# Designing a minibinder against a Parapedobacter DUF4286 protein

The target was a DUF4286 domain-containing protein from Parapedobacter, possibly a single domain of the full protein.

Target sequence: MYLYNATLIAESDIGETVRTYLTERLVYEAEGGGTDLFFLEMLDSPHDGVTYCIQLRAENRDAITLFQETHLAAIRTQLETAYAGKILFFDSIMKYLNS

Starting 88-residue minibinder: GPSEIDLDEFARLLEEALKKAIPDYEVVSLTRHDGDDSVRYTLVVRHKGSGKKAEIEKTISYRDLARVKVDILVASFVPDIRQLIEAH

In silico complex, binder last:
């Protein structure tokens, strides 16, 4: 079991527009049968702008790679095209360890 | 100024900030892999109370690394660690 997190930091003037785009884009994915995809805003972020997180819980790394190469790539291309230089991005892959 | 990102200095600042942010964990290692367009940080921590370990990979492009404060990377690591170890 893995957790993937993509963090996007949008400059304040585009924050609401980015939220609307991501909400609509990721609602379509949830209707496609995923209960393991979450869209969140980080409250009290220590960074200027608005910080969004896209989280995917997946059985294996291949499912994360597929998400990165399909949906996330499309999202990133769209946002870079519309808002070049106004969005910061970093992501993480985490493995759930049995306790 | 016209200086490039000092990846070594950034890594030191990140490690020091992590140690302060998660004092209930031992930072076992923070390593990095310098790719063509991005850096990947691999963090290994051990929870002092339970002995449980977590390993987290975080990737950021050089363009974006030049524009972030270290505090946001730290803030992003802490919930990830707590979810992996303390939620289970």
């Amino acid at each position: 079991m893995y957790l993937y997190n993509a963090t996007l930091i949008a400059e304040s003037d585009i924050g609401e527009t980015v939220r609307t785009y991501l909400t609509e884009r990721l609602v379509y994915e949830a209707e496609g049968g995923g209960t393991d995809l979450f869209f969140l805003e980080m409250l009290d972020s220590p960074h200027d702008g608005v910080t969004y997180c896209i989280q995917l819980r997946a059985e294996n790394r291949d499912a994360i790679t597929l998400f990165q190469e399909t949906h996330l790539a499309a999202i990133r291309t769209q946002l870079e095209t519309a808002y070049a230089g106004k969005i910061l991005f970093f992501d993480s892959i985490m493995k759930y360890l049995n306790s | 100024g016209p200086s490039e990102i000092d990846l070594d200095e950034f890594a030191r600042l990140l490690e020091e900030a992590l140690k302060k942010a998660i004092p209930d964990y031992e930072v076992v290692s923070l390593t990095r892999h310098d790719g063509d367009d991005s850096v990947r940080y691999t963090l290994v921590v051990r929870h002092k109370g339970s002995g449980k370990k977590a390993e987290i990979e975080k990737t950021i492009s050089y363009r974006d690394l030049a524009r972030v404060k270290v505090d946001i990377l730290v803030a992003s690591f802490v919930p990830d660690i707590r979810q992996l170890i303390e939620a289970h």

The site covered an edge and one face of the target's β-sheet. The binder's third strand paired with target Asp91 and Ile93, while its second and third helices lay against target Leu88, Phe90, Met94, Tyr96 and the loop bearing Pro46 and His47. All structures and binding effects here were computed, not measured experimentally.

## R63K + L73V

Predicted binding was reduced relative to the starting design, which remained the running best. Binder Lys63 kept the arginine's salt bridge to target Glu80, and Val73 still touched target Phe90. The contacts therefore did not explain the loss.

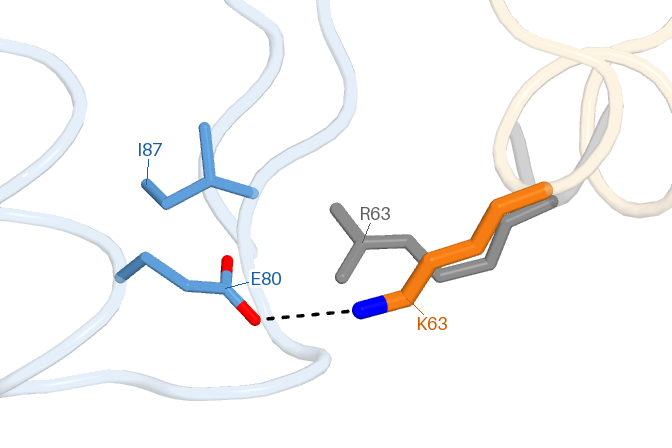
R63K near target Glu80 and Ile87, with the old side chain gray, the new one orange and target residues blue. Here and below, any dashes link polar atoms that lie close in one sampled model; the description keeps to bonds found in a majority of the models.

## K52R + K69L + I72V + L73E

This variant was inferior by the score and could not be placed reliably on the target. Binder Ile72 had nestled among target Ile9, Pro46, His47 and Phe90, with Leu73 also against Phe90. Shortening one and charging the other plausibly disrupted that hydrophobic cluster.

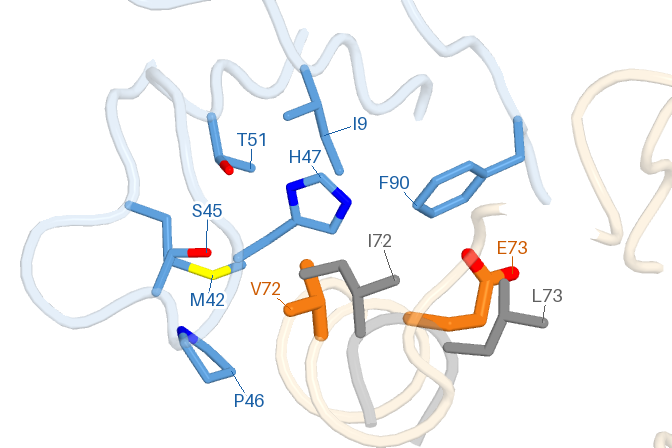
I72V and L73E near target Ile9, Pro46, His47 and Phe90.

## R67L + I72E + D80P + L84M

These swaps were predicted to be severely damaging, and the binding mode became uncertain. Glutamate brought charge to binder position 72, while proline probably distorted the third helix where Asp80 had hydrogen-bonded to target Ser92. Leucine also could not replace binder Arg67's hydrogen bond to the backbone of target Gly85.

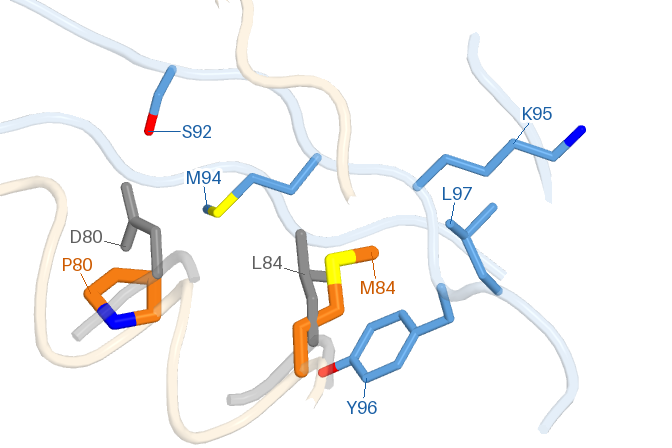
L84M and D80P, laid onto the earlier design's pose, near target Ser92, Met94 and Tyr96.

## I56V + T59A + D64E + K69L

The modelled interface deteriorated sharply, leaving no dependable arrangement. Binder Asp64 had hydrogen-bonded to the backbone of target Phe89, a geometry the longer glutamate might not reproduce. Alanine, a poorer strand former than threonine, may also have loosened binder position 59's pairing with target Asp91.

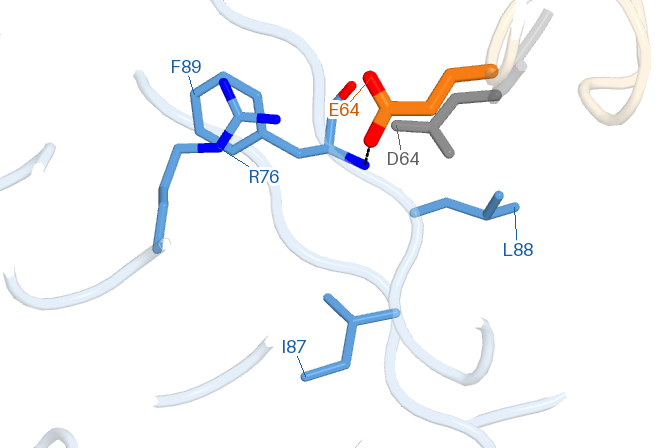
D64E near target Ile87, Leu88 and Phe89.

## R63Y + D71Y + I72A + L84D

Predicted binding was greatly reduced, again with an uncertain placement. The swaps removed the charge facing target Glu80, cut binder Ile72 to a stub, and put a carboxylate where Leu84 had met target Met94 and Tyr96. Any of these could have contributed.

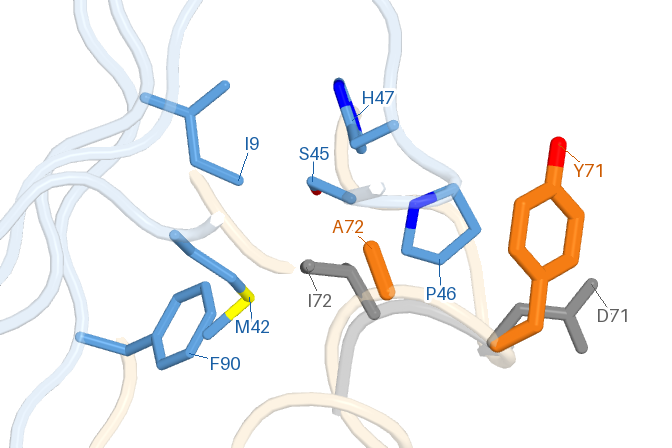
I72A and D71Y near target Ile9, Pro46, His47 and Phe90.

## K52R + A54I + K58Q + D71E

This variant was far superior by the score and became the running best. Binder Ala54 had only grazed target Leu97, whereas Ile54 reached Met94 and Tyr96. Arg52 also met Tyr96, where the lysine had made no lasting contact. Gln58 traded the lysine's hydrogen bond to target Ser92 for contact with Phe90, and Glu71 stayed against Pro46.

Nearby, binder Lys53 gained a backbone hydrogen bond to target Leu97. Longer strand pairing, supported by a β-branched hydrophobic residue, seemed the likeliest explanation, although no swap was isolated.

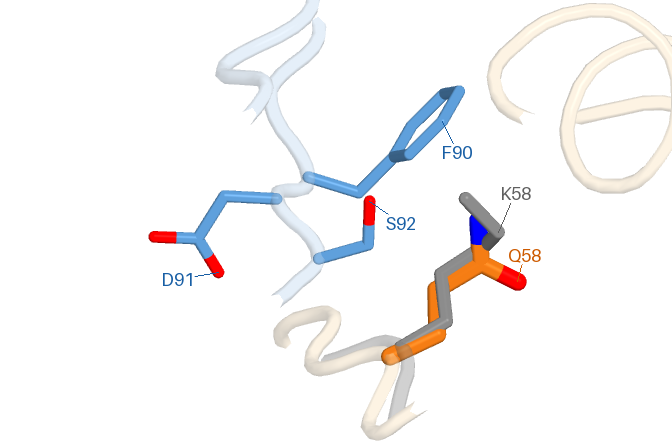
K58Q near target Phe90, Asp91 and Ser92.

## K53R + I54S + Q58M + S76N

The combination was predicted to be deleterious. The binder shifted, and its strand slipped in register: Glu55 paired with target Leu97 instead of Lys95, and Glu57 paired with Lys95 and lost its salt bridge to target Arg61. Binder Arg53 lost contact, and Ser54 kept Tyr96 but not Met94. Asn76's new hydrogen bond to target Thr7 evidently did not compensate.

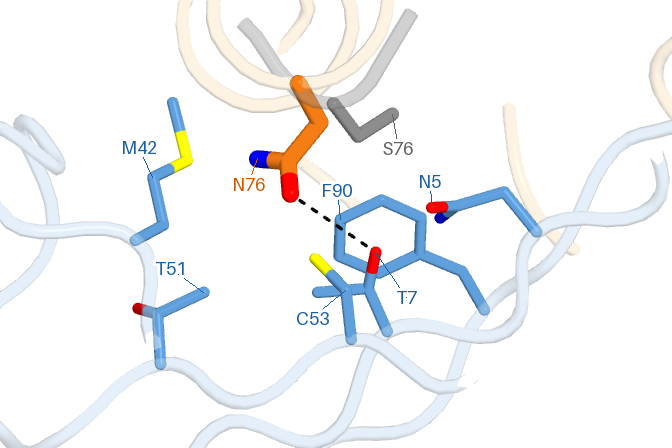
S76N near target Thr7, Met42 and Phe90.

## L73A + D80T

Predicted binding was markedly reduced. Binder Ala73 scarcely reached target Phe90, and neighbouring Glu71 and Ile72 lost contact with target Pro46 and Met42, respectively. Thr80 kept the aspartate's contacts with target Leu3 and Met94, making the lost leucine the more likely cause.

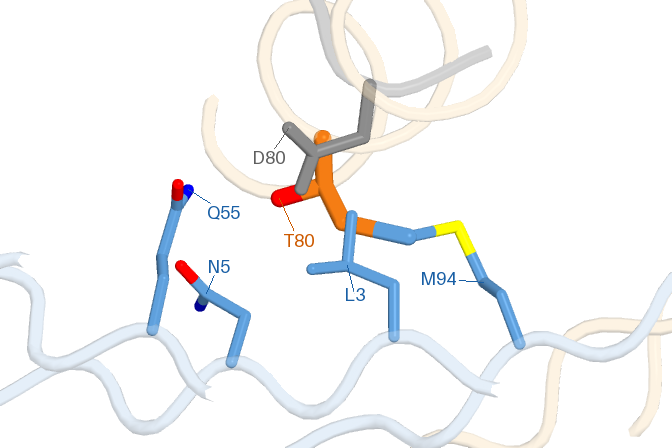
D80T near target Leu3, Asn5 and Met94.

## E55Q + T59S + D64S + K69E

These swaps were predicted to be highly damaging, and no convincing complex emerged. Binder positions 55 and 59 had paired with target Lys95 and Asp91 through backbone atoms, which the swaps preserved. Losing Asp64's hydrogen bond to target Phe89, or reversing the charge at position 69 beside target His47, may have mattered more.

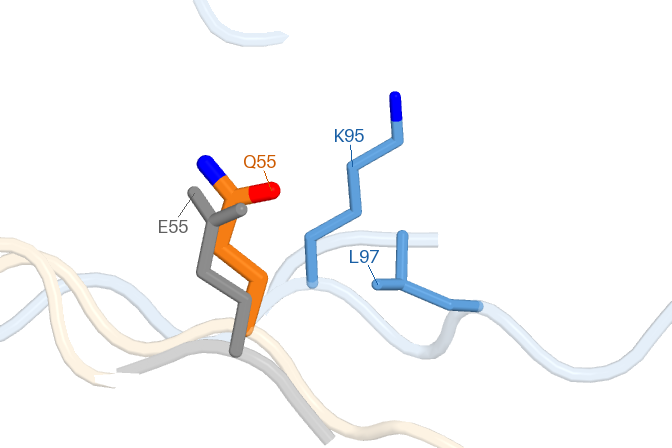
E55Q near target Lys95 and Leu97.

## P79F + L84F

The modelled interface improved, and this variant became the running best. Binder Pro79 had made no persistent contact, whereas Phe79 reached target Met42 and Cys53. Phe84 kept the leucine's contacts with target Leu3, Met94 and Tyr96 and added Lys95, though a backbone hydrogen bond to Tyr96 disappeared. Binder Asp80 also gained a hydrogen bond to target Asn5. Covering more hydrophobic surface probably helped, as may removing a proline from the helix.

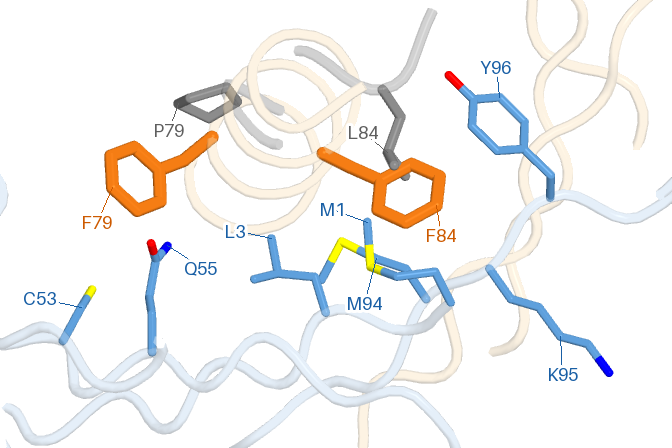
L84F and P79F near target Leu3, Cys53, Met94 and Tyr96.

## E57P + R67L + E71L + Q83M

This variant was far inferior by the score. Proline lacks an amide hydrogen, and binder position 57 lost its backbone pairing with target Ile93 as well as its salt bridge to Arg61. Met83 gave up the glutamine's hydrogen bond to target Gln55, and binder Lys53 came unpaired from Leu97. Both new leucines kept the existing contacts, pointing toward lost hydrogen bonds as a cause.

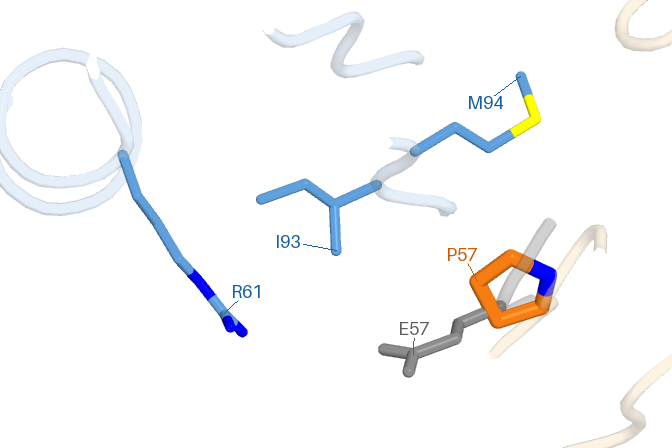
E57P near target Arg61, Ile93 and Met94.

## E55Y + D64K

The pair was predicted to be strongly deleterious. Binder Tyr55 preserved the pairing with target Lys95. Lys64, however, hydrogen-bonded to the backbone of target Ile87 instead of Phe89, and neighbouring Arg63 lost its salt bridge to target Glu80. The charge reversal was the stronger suspect, particularly since every variant replacing Asp64 fared much worse, though always alongside other swaps.

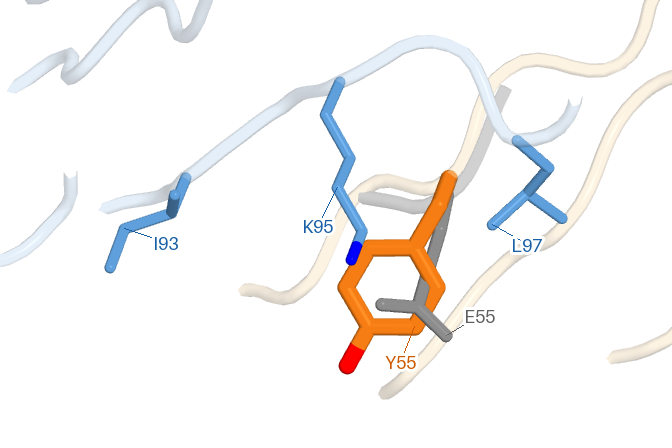
E55Y near target Ile93, Lys95 and Leu97.

## E57Y + H88I

Predicted binding was essentially unchanged, so the running best stood. Binder Tyr57 lost the salt bridge to target Arg61 but, unlike proline, stayed paired with Ile93. Ile88 kept the histidine's contacts with target Met1 and Tyr96 and added Arg57. Unless that offset a loss, the backbone mattered more than the charge at binder position 57.

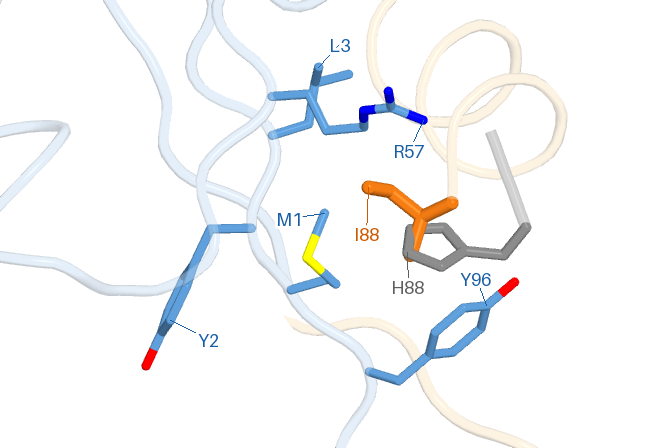
H88I near target Met1, Arg57 and Tyr96.

## F79M + F84L

These swaps were predicted to be neutral and were not kept. Binder Met79 covered target Met42 and Cys53 as phenylalanine had, and Leu84 retained its predecessor's partners while adding target Met1. Neither position seemed to need an aromatic ring. With leucine restored at little apparent cost, the earlier gain probably came mainly from replacing Pro79.

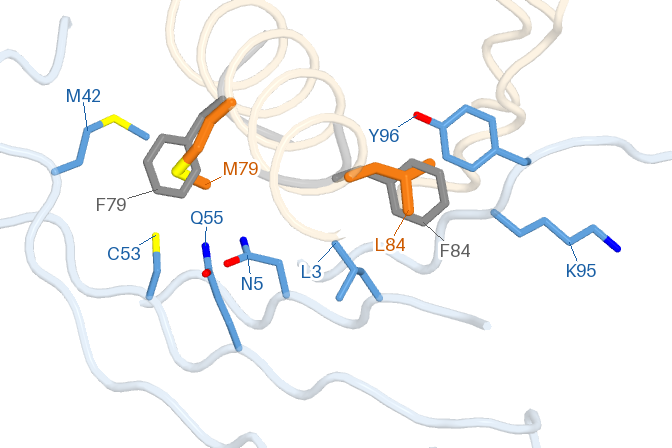
F84L and F79M near target Leu3, Met42, Cys53 and Tyr96.

## K53Q + D80T

This pair was predicted to be tolerated, without displacing the running best. Binder Gln53 maintained the backbone pairing with target Leu97. Thr80 lost the aspartate's hydrogen bonds to target Asn5 and Ser92 but still touched Asn5 and Met94. That strengthened the case against L73A in the earlier pair, although the background differed.

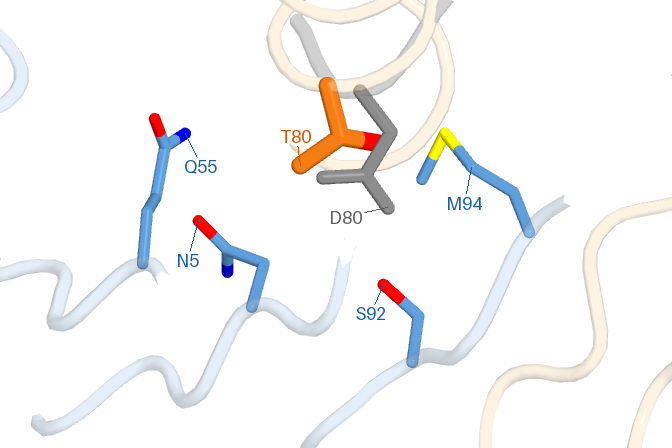
D80T near target Asn5, Ser92 and Met94.

## I60W + L73V

The variant was about level by the score and was not adopted. Binder Trp60 lay against target Phe90 as isoleucine had, while Ile72 and Val73 both lost contact with that ring. The larger tryptophan may have made up for them, or a new hydrogen bond from binder Gln58 to target Ser92 may have helped.

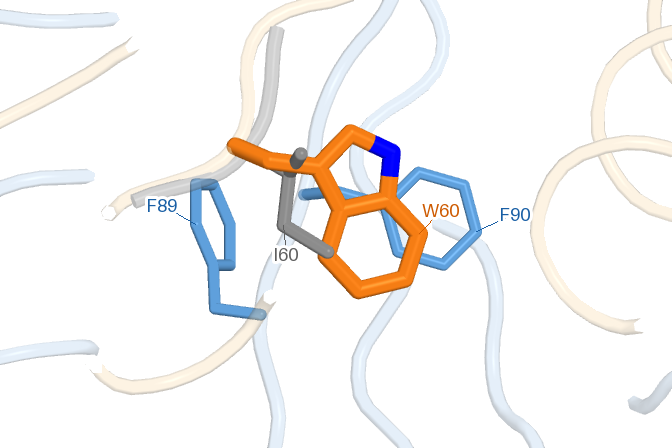
I60W near target Phe89 and Phe90.

## The overall best design

The best design carried K52R + A54I + K58Q + D71E together with P79F + L84F. It was far superior to the start by the score, with a confidently modelled interface.

Final sequence: GPSEIDLDEFARLLEEALKKAIPDYEVVSLTRHDGDDSVRYTLVVRHKGSGRKIEIEQTISYRDLARVKVEILVASFVFDIRQFIEAH

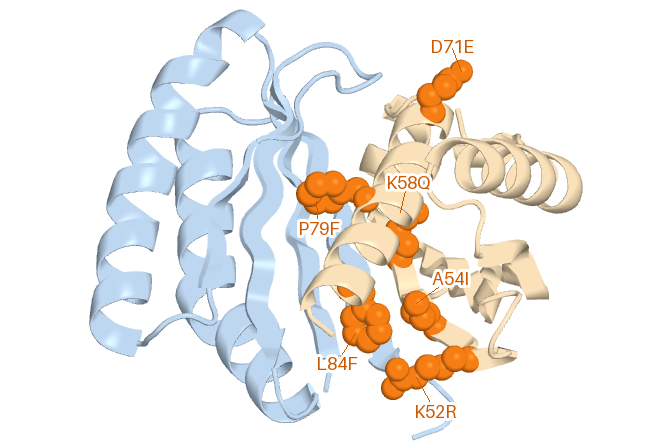
The whole final complex, with the target pale blue, the binder pale orange and side chains differing from the start as orange spheres.

## What this target wants from a binder

The predictions favored a long edge strand, with binder positions 53, 55, 57 and 59 paired to target Leu97, Lys95, Ile93 and Asp91. Side chains could vary at 53 and 57 in variants that kept the pairing. Hydrophobic Ile54 and Ile56 suited target Tyr96 and Met94.

On the sheet face, they favored hydrophobic bulk around target Phe90 from binder positions 60, 72 and 73, phenylalanine or methionine at 79 against Met42 and Cys53, and leucine or phenylalanine at 84 against Leu3, Met94 and Tyr96. Among the polar contacts, binder Asp64's bond to the Phe89 backbone looked most worth keeping, along with Arg63's salt bridge to target Glu80.

The predictions disfavored proline in the paired strand or third helix, charge at binder positions 72, 73 and 84, and small side chains at 54, 72 and 73. Because swaps always came in groups, these preferences for individual positions remained inferences.